A minibinder for a YceI family protein

The site on this YceI family protein, from a Campylobacteraceae bacterium, posed a problem of mixed chemistry. Aromatic and aliphatic side chains, spread over loops, a strand and helices, lay beside lysines and an arginine. A binder had to cover the oily surface while accommodating the charges around it.

Target sequence: MKYLITLMLLCVTLPATEIPLTPQNTEVTFKVRHLFISTVKGRFTRLHGRCDIEKERLKMLFGSVEVASITTGSEKRDTHLVSEAFFDAARYPRMSLQLKSVDGDRAVAALTIRQTTHDLPLKIDKQAGTILLTGKISRKAYGLVWGKAVEATGAVVGDTVRIAISITPGVGGD

Starting binder, 64 residues: MNAEIKKIREIFFQSPETGRHFDRFYKKFMREEGNEEFRAMSEEDQAIKFLRGLKADMEAEAAQ

A model of the two together, with the target as the first chain:
């Protein structure tokens, strides 16, 4: 009886839970303005990574998405996005994120797209067992441009891309 | 339609509504602005001039 109780207490006191990031428990999405008043939504359906959660707080996160898994609801757009003209998935098959710091409901991560890495401020929200990380990037700061005509007019697609990473540790029975 | 303008249509104007607007404006634009000076421009400069016109047209329609 004593040994059983002691074992149970030791198991309960383990400091952090390592959670593999999978397509079943993690969703990586983005939004960008399109044609002045509409929004293009996209996601990556293949991803890999890990996070550490201690007492419902995110302590560590690193992960990547496969560029070729991008979907925006348009085959022609998705083909262009993975091509050498945009993400260049043949040379840069993955985008990656590495958490650098957490302070309350705010975080900073290193986001790498192609050959460019910038710090990305993130907001952390928790709801019903889900951890939601949100932030904004300038796609031009990563060299993600559609061409001179589109960029010169600013009319067809915006520069600000809103990103979201949703992690639900209990989903998929991991 | 030049290759730059065609690519922009295919990537960004895929819905029936936006495609019809694009095509209607393109026909109008080429009637009014599609002179020899325009045709002598690079494909990129043609696309810039066209998109500026399309933006103004779409903004005017959205304001109604």
């Amino acid at each position: 009886m004593k040994y059983l109780i002691t074992l149970m207490l030791l198991c309960v006191t383990l400091p952090a839970t390592e959670i593999p990031l999978t397509p079943q428990n993690t969703e990586v999405t983005f939004k960008v303005r399109h044609l002045f008043i509409s929004t293009v939504k996209g996601r990556f359906t293949r991803l890999h990574g890990r996070c550490d959660i201690e007492k419902e707080r995110l302590k560590m996160l690193f992960g990547s998405v496969e560029v070729a898994s991008i979907t925006t609801g348009s085959e022609k757009r998705d083909t262009h996005l993975v091509s050498e003209a945009f993400f260049d998935a043949a040379r840069y098959p993955r985008m990656s994120l590495q958490l650098k710091s957490v302070d309350g409901d705010r975080a900073v991560a290193a986001l790498t797209i192609r050959q460019t890495t910038h710090d990305l401020p993130l907001k952390i929200d928790k709801q019903a067992g889900t951890i939601l990380l949100t932030g904004k990037i300038s796609r031009k700061a990563y060299g993600l441009v559609w061409g001179k005509a589109v960029e010169a007019t600013g009319a067809v697609v915006g520069d600000t891309v809103r990103i979201a990473i949703s992690i639900t540790p209990g989903v998929g029975g991991d | 339609m030049n290759a730059e303008i065609k690519k922009i249509r295919e990537i960004f104007f895929q819905s029936p509504e936006t495609g019809r607007h694009f095509d209607r404006f393109y026909k109008k634009f080429m009637r009014e602005e599609g002179n020899e000076e325009f045709r002598a421009m690079s494909e990129e400069d043609q696309a810039i001039k066209f998109l500026r016109g399309l933006k103004a047209d779409m903004e005017a329609e959205a304001a109604q």

All structures and binding effects described here were inferred by computation, and none was observed in an experiment. The binder met the target mainly through its first and fourth helices. Each candidate was made from the running best and compared with it, and every change was to the binder.

The first candidate changed L to M at position 51, in the fourth helix, where leucine lay against the target's A149, V150, T153 and V156. Predicted binding was reduced. The model could not place the binder reliably, so its new contacts were unknown. The longer, more flexible methionine may have fitted poorly among these small side chains.

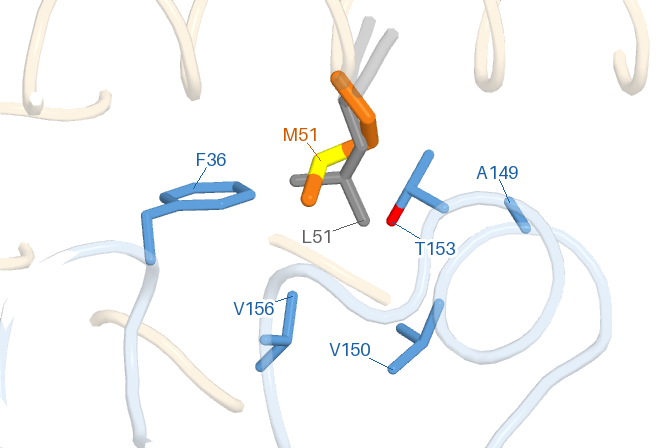
L to M at position 51 near the target's A149, V150, T153 and V156, with the old side chain gray, the new one orange and target residues blue. Only one of the repeated predictions is pictured each time, with dashes for its possible hydrogen bonds; a bond that most other predictions lack is treated as absent in the text.

Farther along that helix came E to I at position 59, where glutamate only grazed the target's F36. Predicted binding was essentially unchanged. Isoleucine did settle against the ring, but the added hydrophobic contact brought no clear benefit, and the change was dropped.

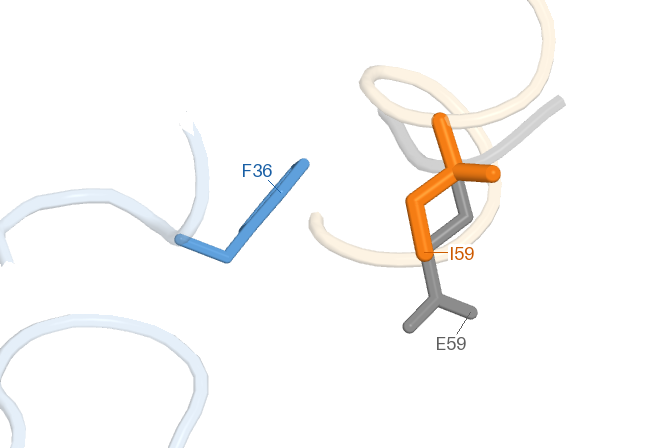
E to I at position 59, beside the target's F36.

The next candidate combined F to R at position 12 with Q to E at position 14. F12, in the first helix, touched the target's H34, W146, V156 and V157 and made a backbone hydrogen bond to H34. Q14, in the following loop, hydrogen-bonded to the target's S74. The pair was predicted to destabilize the complex, and no dependable pose emerged. Burying arginine's charge among nonpolar groups was a plausible cost, though the two effects could not be separated.

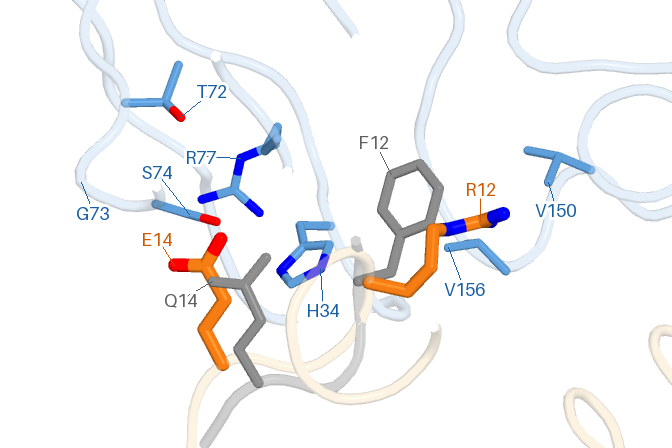
F to R at position 12 and Q to E at position 14, laid onto the earlier pose near the target's H34, S74, R77 and V156.

Changing I to T at position 8 altered a first-helix residue that rested on the target's V150. This left predicted binding about the same. Threonine only brushed V150 and V156, and the binder's L51 lost contact with V156, suggesting that these contacts had some slack. The starting design remained the running best.

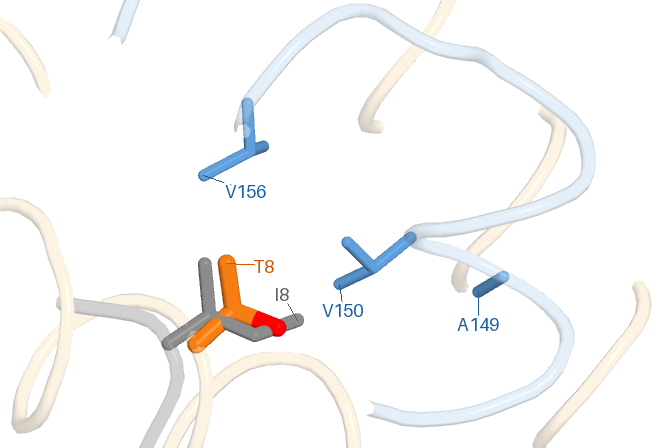
I to T at position 8, with the target's A149, V150 and V156.

Next door came K to F at position 7, where lysine had just reached the target's H80. Predicted binding was improved, and this candidate became the running best. Phenylalanine lay against both H80 and W146, although the binder's I11 gave up H80 and its L51 gave up V150. A rigid ring probably covered these aromatic neighbours better than a flexible, charged chain.

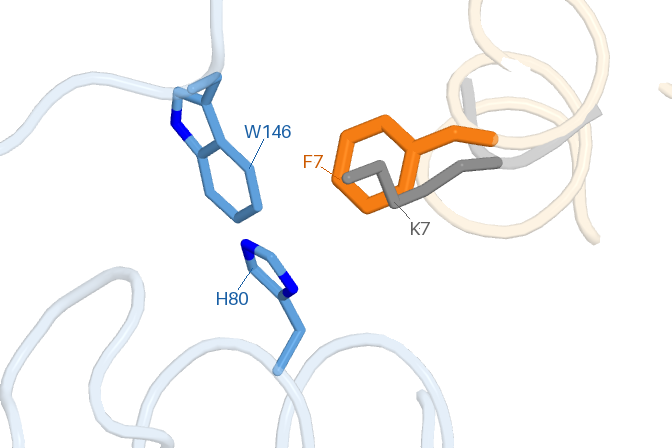
K to F at position 7, beside the target's H80 and W146.

One candidate paired F to L at position 13 with I to L at position 48. The loop residue F13 touched the target's L35, while I48, in the fourth helix, touched A149 and A152. Together they were predicted to impair binding severely, and the binder's placement became uncertain. Both positions stayed hydrophobic, so shape seemed a likelier cause than polarity.

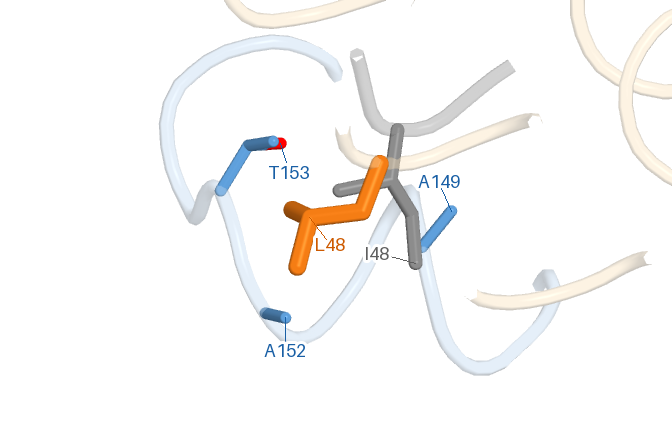
I to L at position 48, near the target's A149, A152 and T153.

Then F to L at position 12 was joined by I to W at position 48. F12 still lay among the target's H34, W146, V156 and V157, and I48 against its two alanines. Predicted binding was greatly reduced, with no trustworthy pose. Losing the ring could have left a gap, tryptophan could have crowded the target's helix, or both.

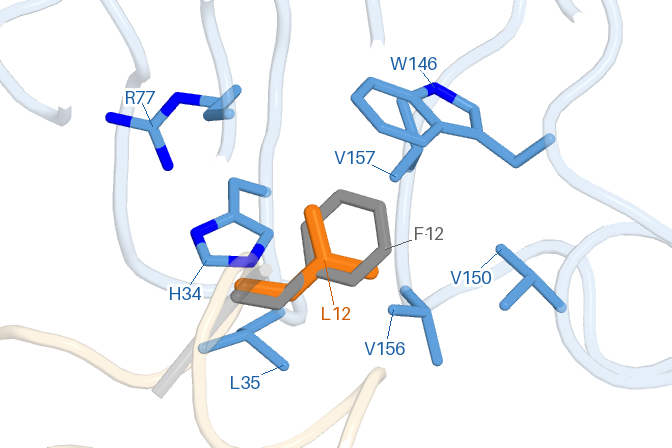
F to L at position 12, among the target's H34, W146, V156 and V157.

Two first-helix changes followed, F to V at position 7 and I to E at position 11. F7 covered the target's H80 and W146. I11 touched K76, R77 and W146, with a backbone hydrogen bond to R77. The combination was predicted to destabilize the complex strongly, and the model settled on no reliable arrangement. Glutamate might seem a natural partner for K76 and R77, but both changes removed nonpolar surface beside W146, which may have mattered more.

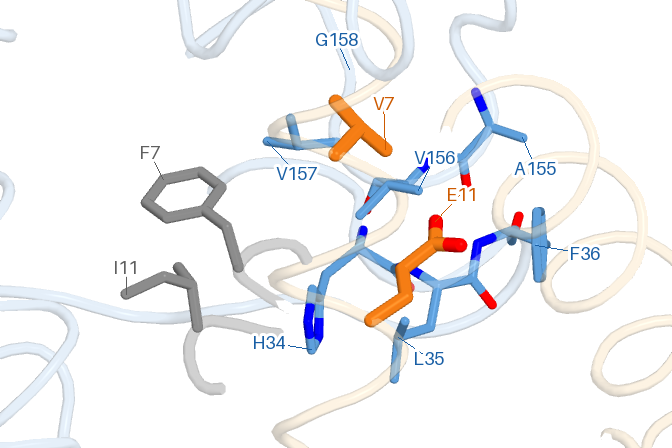
F to V at position 7 and I to E at position 11, laid onto the earlier pose with the target's H34, L35, F36 and V156.

Another candidate changed F to K at position 12 and M to E at position 58. F12 occupied its cluster around the target's W146, and M58, in the fourth helix, touched the target's L35. Predicted binding was sharply reduced, and the pose was unresolved. Each change put a charge against oily surface, where shedding water would likely be costly.

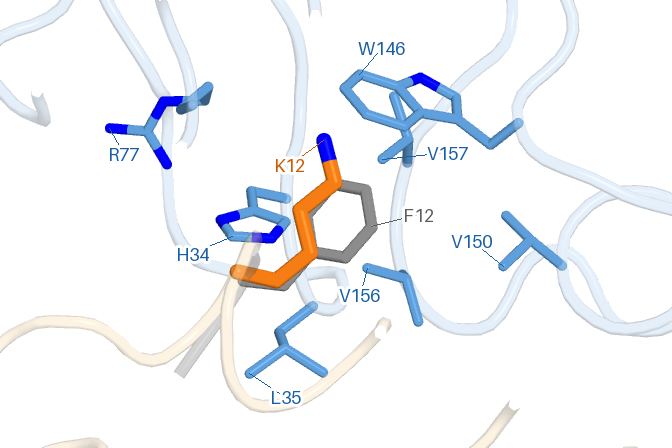
F to K at position 12, near the target's H34, W146, V156 and V157.

Next, F to V at position 12, in that same cluster, accompanied L to V at position 54, a fourth-helix residue with no consistent target contact. These were predicted to impair binding. V12 kept the target's H34 and V156 but lost W146, V157 and the backbone hydrogen bond, while V54 stayed clear of the target. Valine appeared too short to span the cluster, although its low helix propensity could have hurt at either position.

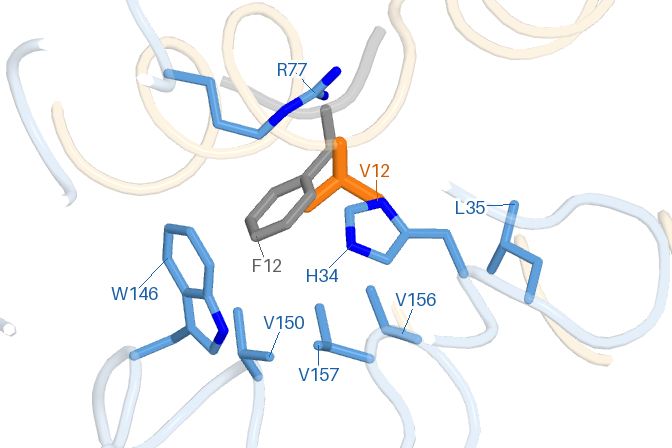
F to V at position 12, with the target's H34, W146, V156 and V157.

A single change, L to V at position 51, revisited a leucine that now touched the target's A149, T153 and V156. It was predicted to stabilize the complex and was carried forward. Valine itself touched only A149, but the binder's F12 gained V150 and its K55 gained T153, while I48 lost A152. Taken with the methionine result, this suggested that a compact side chain here let neighbouring residues seat better.

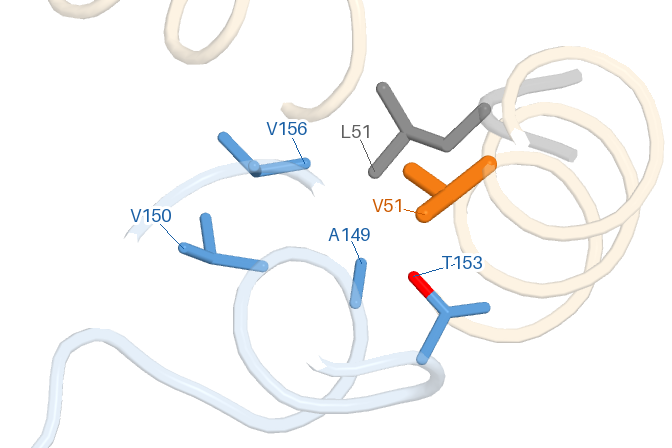
L to V at position 51, among the target's A149, V150, T153 and V156.

Back in the first helix came E to D at position 10, where glutamate made only glancing contact with the target's K76. Predicted binding was greatly reduced, and no pose was dependable. So faint a contact did not explain the size of the loss. Aspartate keeps the charge but has less reach and favors helices less, and either could have contributed.

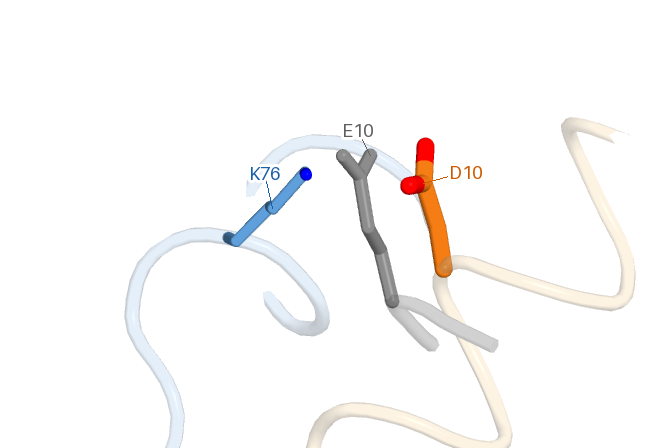
E to D at position 10, beside the target's K76.

The change of E to D at position 10, near the target's K76, was then combined with F to L at position 13, whose ring rested on L35. This candidate was also predicted to impair binding severely and could not be placed reliably. Because aspartate alone had caused a large loss, it revealed little about position 13.

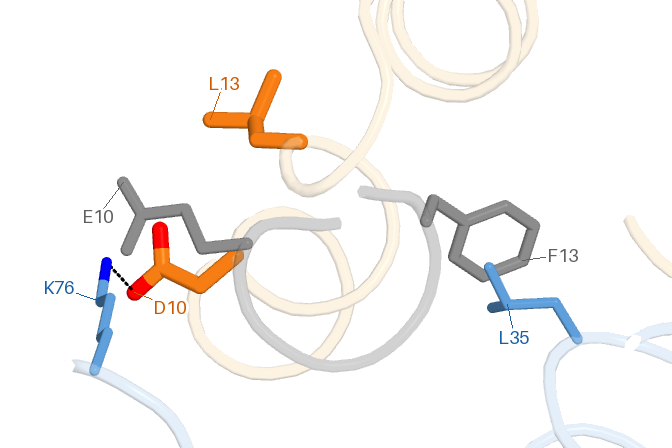
E to D at position 10 and F to L at position 13, with the target's K76 and L35.

The following candidate made F to L at position 12 and E to L at position 44. F12 now touched the target's H34, W146, V150, V156 and V157, while E44, in the fourth helix, lay against K148. The complex was predicted to be strongly destabilized. L12 made a backbone hydrogen bond to H34 but lost its packing against H34 and V150, and L44 touched K148 and A149. The binder's I11 lost R77 altogether, and its I48 exchanged K148 for A152. Poorer filling at position 12 and the loss of a negative charge beside K148 were both plausible causes.

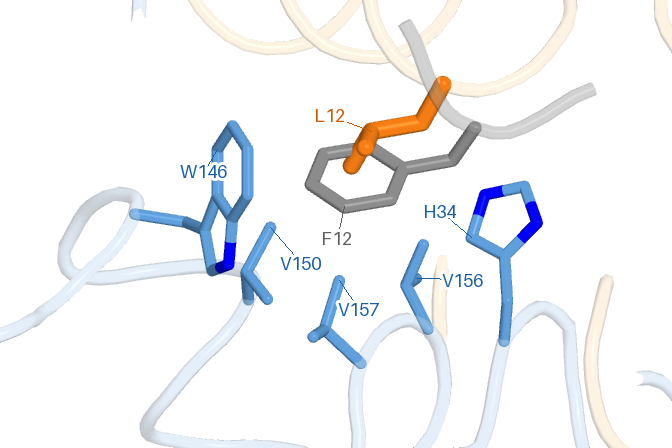
F to L at position 12, near the target's H34, W146, V150, V156 and V157.

Then came F to M at position 12, in the same cluster, with A to H at position 47, where a fourth-helix alanine skimmed the target's A149. Predicted binding was much reduced, leaving no credible pose. Methionine lacks the ring's broad face, and histidine may have been too bulky, but neither was tested alone.

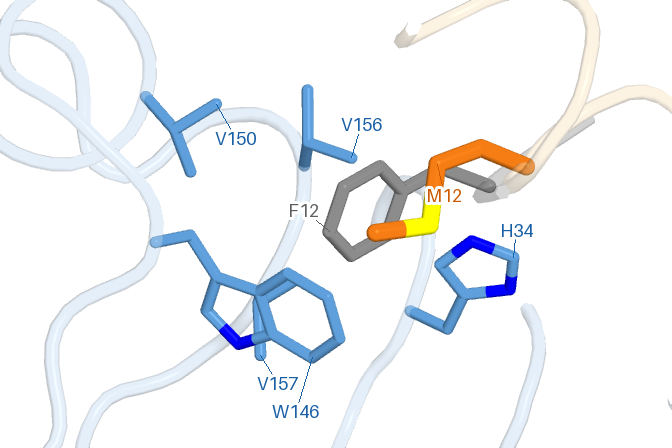
F to M at position 12, among the target's H34, W146, V150, V156 and V157.

Changing I to L at position 11 replaced the residue that touched the target's K76, R77 and W146 and hydrogen-bonded through the backbone to R77. This was predicted to impair binding severely, with the binder's position left in doubt. Leucine and isoleucine are isomers, so the site seemed sensitive to where the side chain branched.

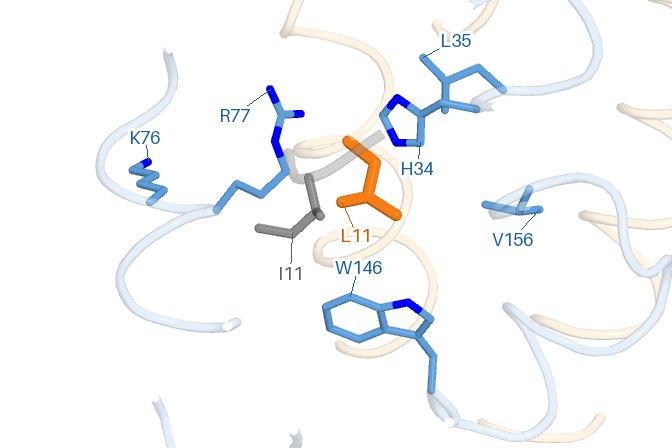
I to L at position 11, near the target's K76, R77 and W146.

A further candidate combined Q to T at position 14 with K to E at position 55. Q14 hydrogen-bonded to the target's S74, and K55, in the fourth helix, touched F36, T153 and A155. Predicted binding was improved, and both changes entered the running best. T14 nestled against S74 without the hydrogen bond, while E55 kept T153 and A155 but lost F36. The contacts did not explain the gain. A more negative binder may have suited this lysine- and arginine-bearing site, but neither change could be credited alone.

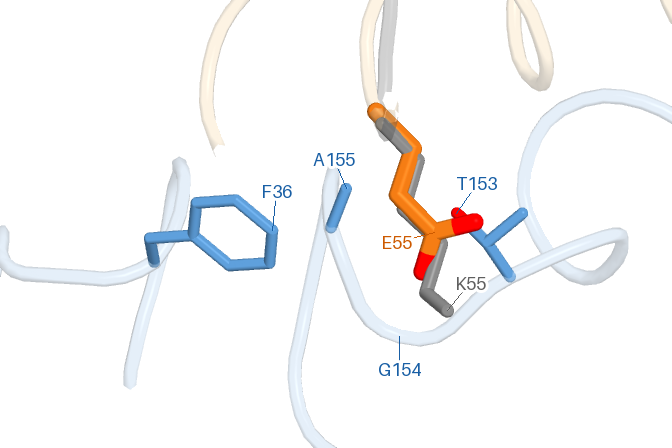
K to E at position 55, with the target's F36, T153 and A155.

In the fourth helix, L to Y at position 54 was paired with A to L at position 62. Neither old residue made lasting contact with the target. The pair was predicted to stabilize the complex and was kept. Y54 lay against the target's L35 and A155 and hydrogen-bonded to the backbone of L35, while L62 reached F36 and I37. The binder's V51 lost A149 and its M58 lost L35. The larger side chains probably helped by covering more hydrophobic surface, though their shares were unknown.

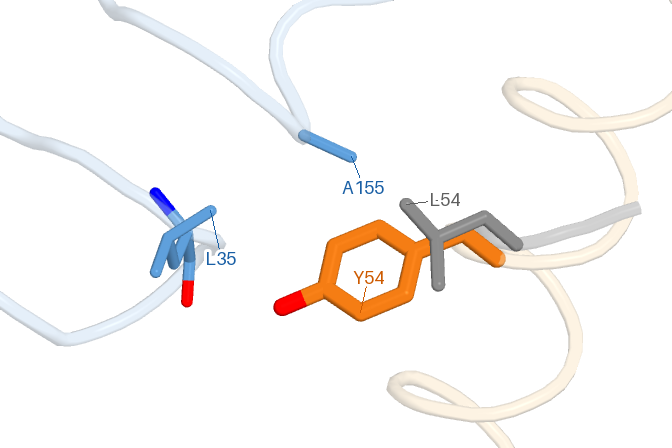
L to Y at position 54, beside the target's L35 and A155.

That candidate was the best overall. It carried F7, T14, V51, Y54, E55 and L62, its modelled interface was confident, and its predicted binding was greatly improved over the start. In this model the binder's E10 formed a salt bridge with the target's K76, and V51 lay against T153 and V156.

Final binder: MNAEIKFIREIFFTSPETGRHFDRFYKKFMREEGNEEFRAMSEEDQAIKFVRGYEADMEAELAQ

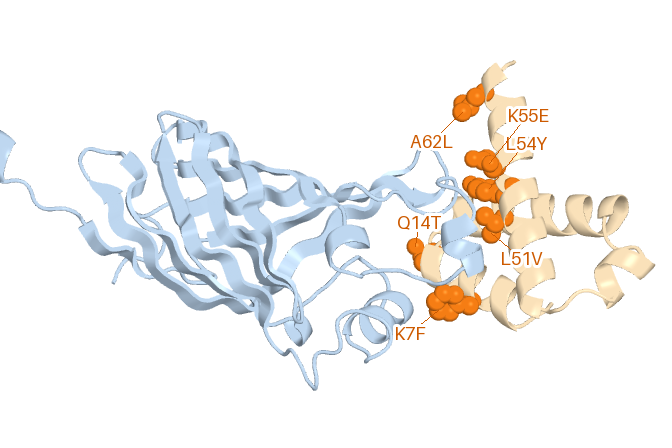
The whole final complex, with the target pale blue, the binder pale orange and side chains that differ from the start as orange spheres.

For this target, the predictions favored a hydrophobic first-helix face around the target's W146, with an aromatic ring at binder position 7, isoleucine at 11 and phenylalanine at 12. Every candidate that replaced F12 had reduced predicted binding, although each carried a second change. Beside this face, glutamate was favored at position 10, within reach of the target's K76.

On the fourth helix, the predictions favored compact valine at position 51 and, as a pair, tyrosine at 54 and leucine at 62 to cover the target's L35, F36 and I37. T14 and E55 were likewise supported only together. The evidence for keeping F13, E44, I48 and M58 was weaker, coming only from paired changes, while positions 8 and 59 tolerated the substitutions tried. The predictions argued against methionine at 51, against charges on the oily patches, and against assuming that a similar residue would serve, as aspartate at 10 and leucine at 11 illustrated.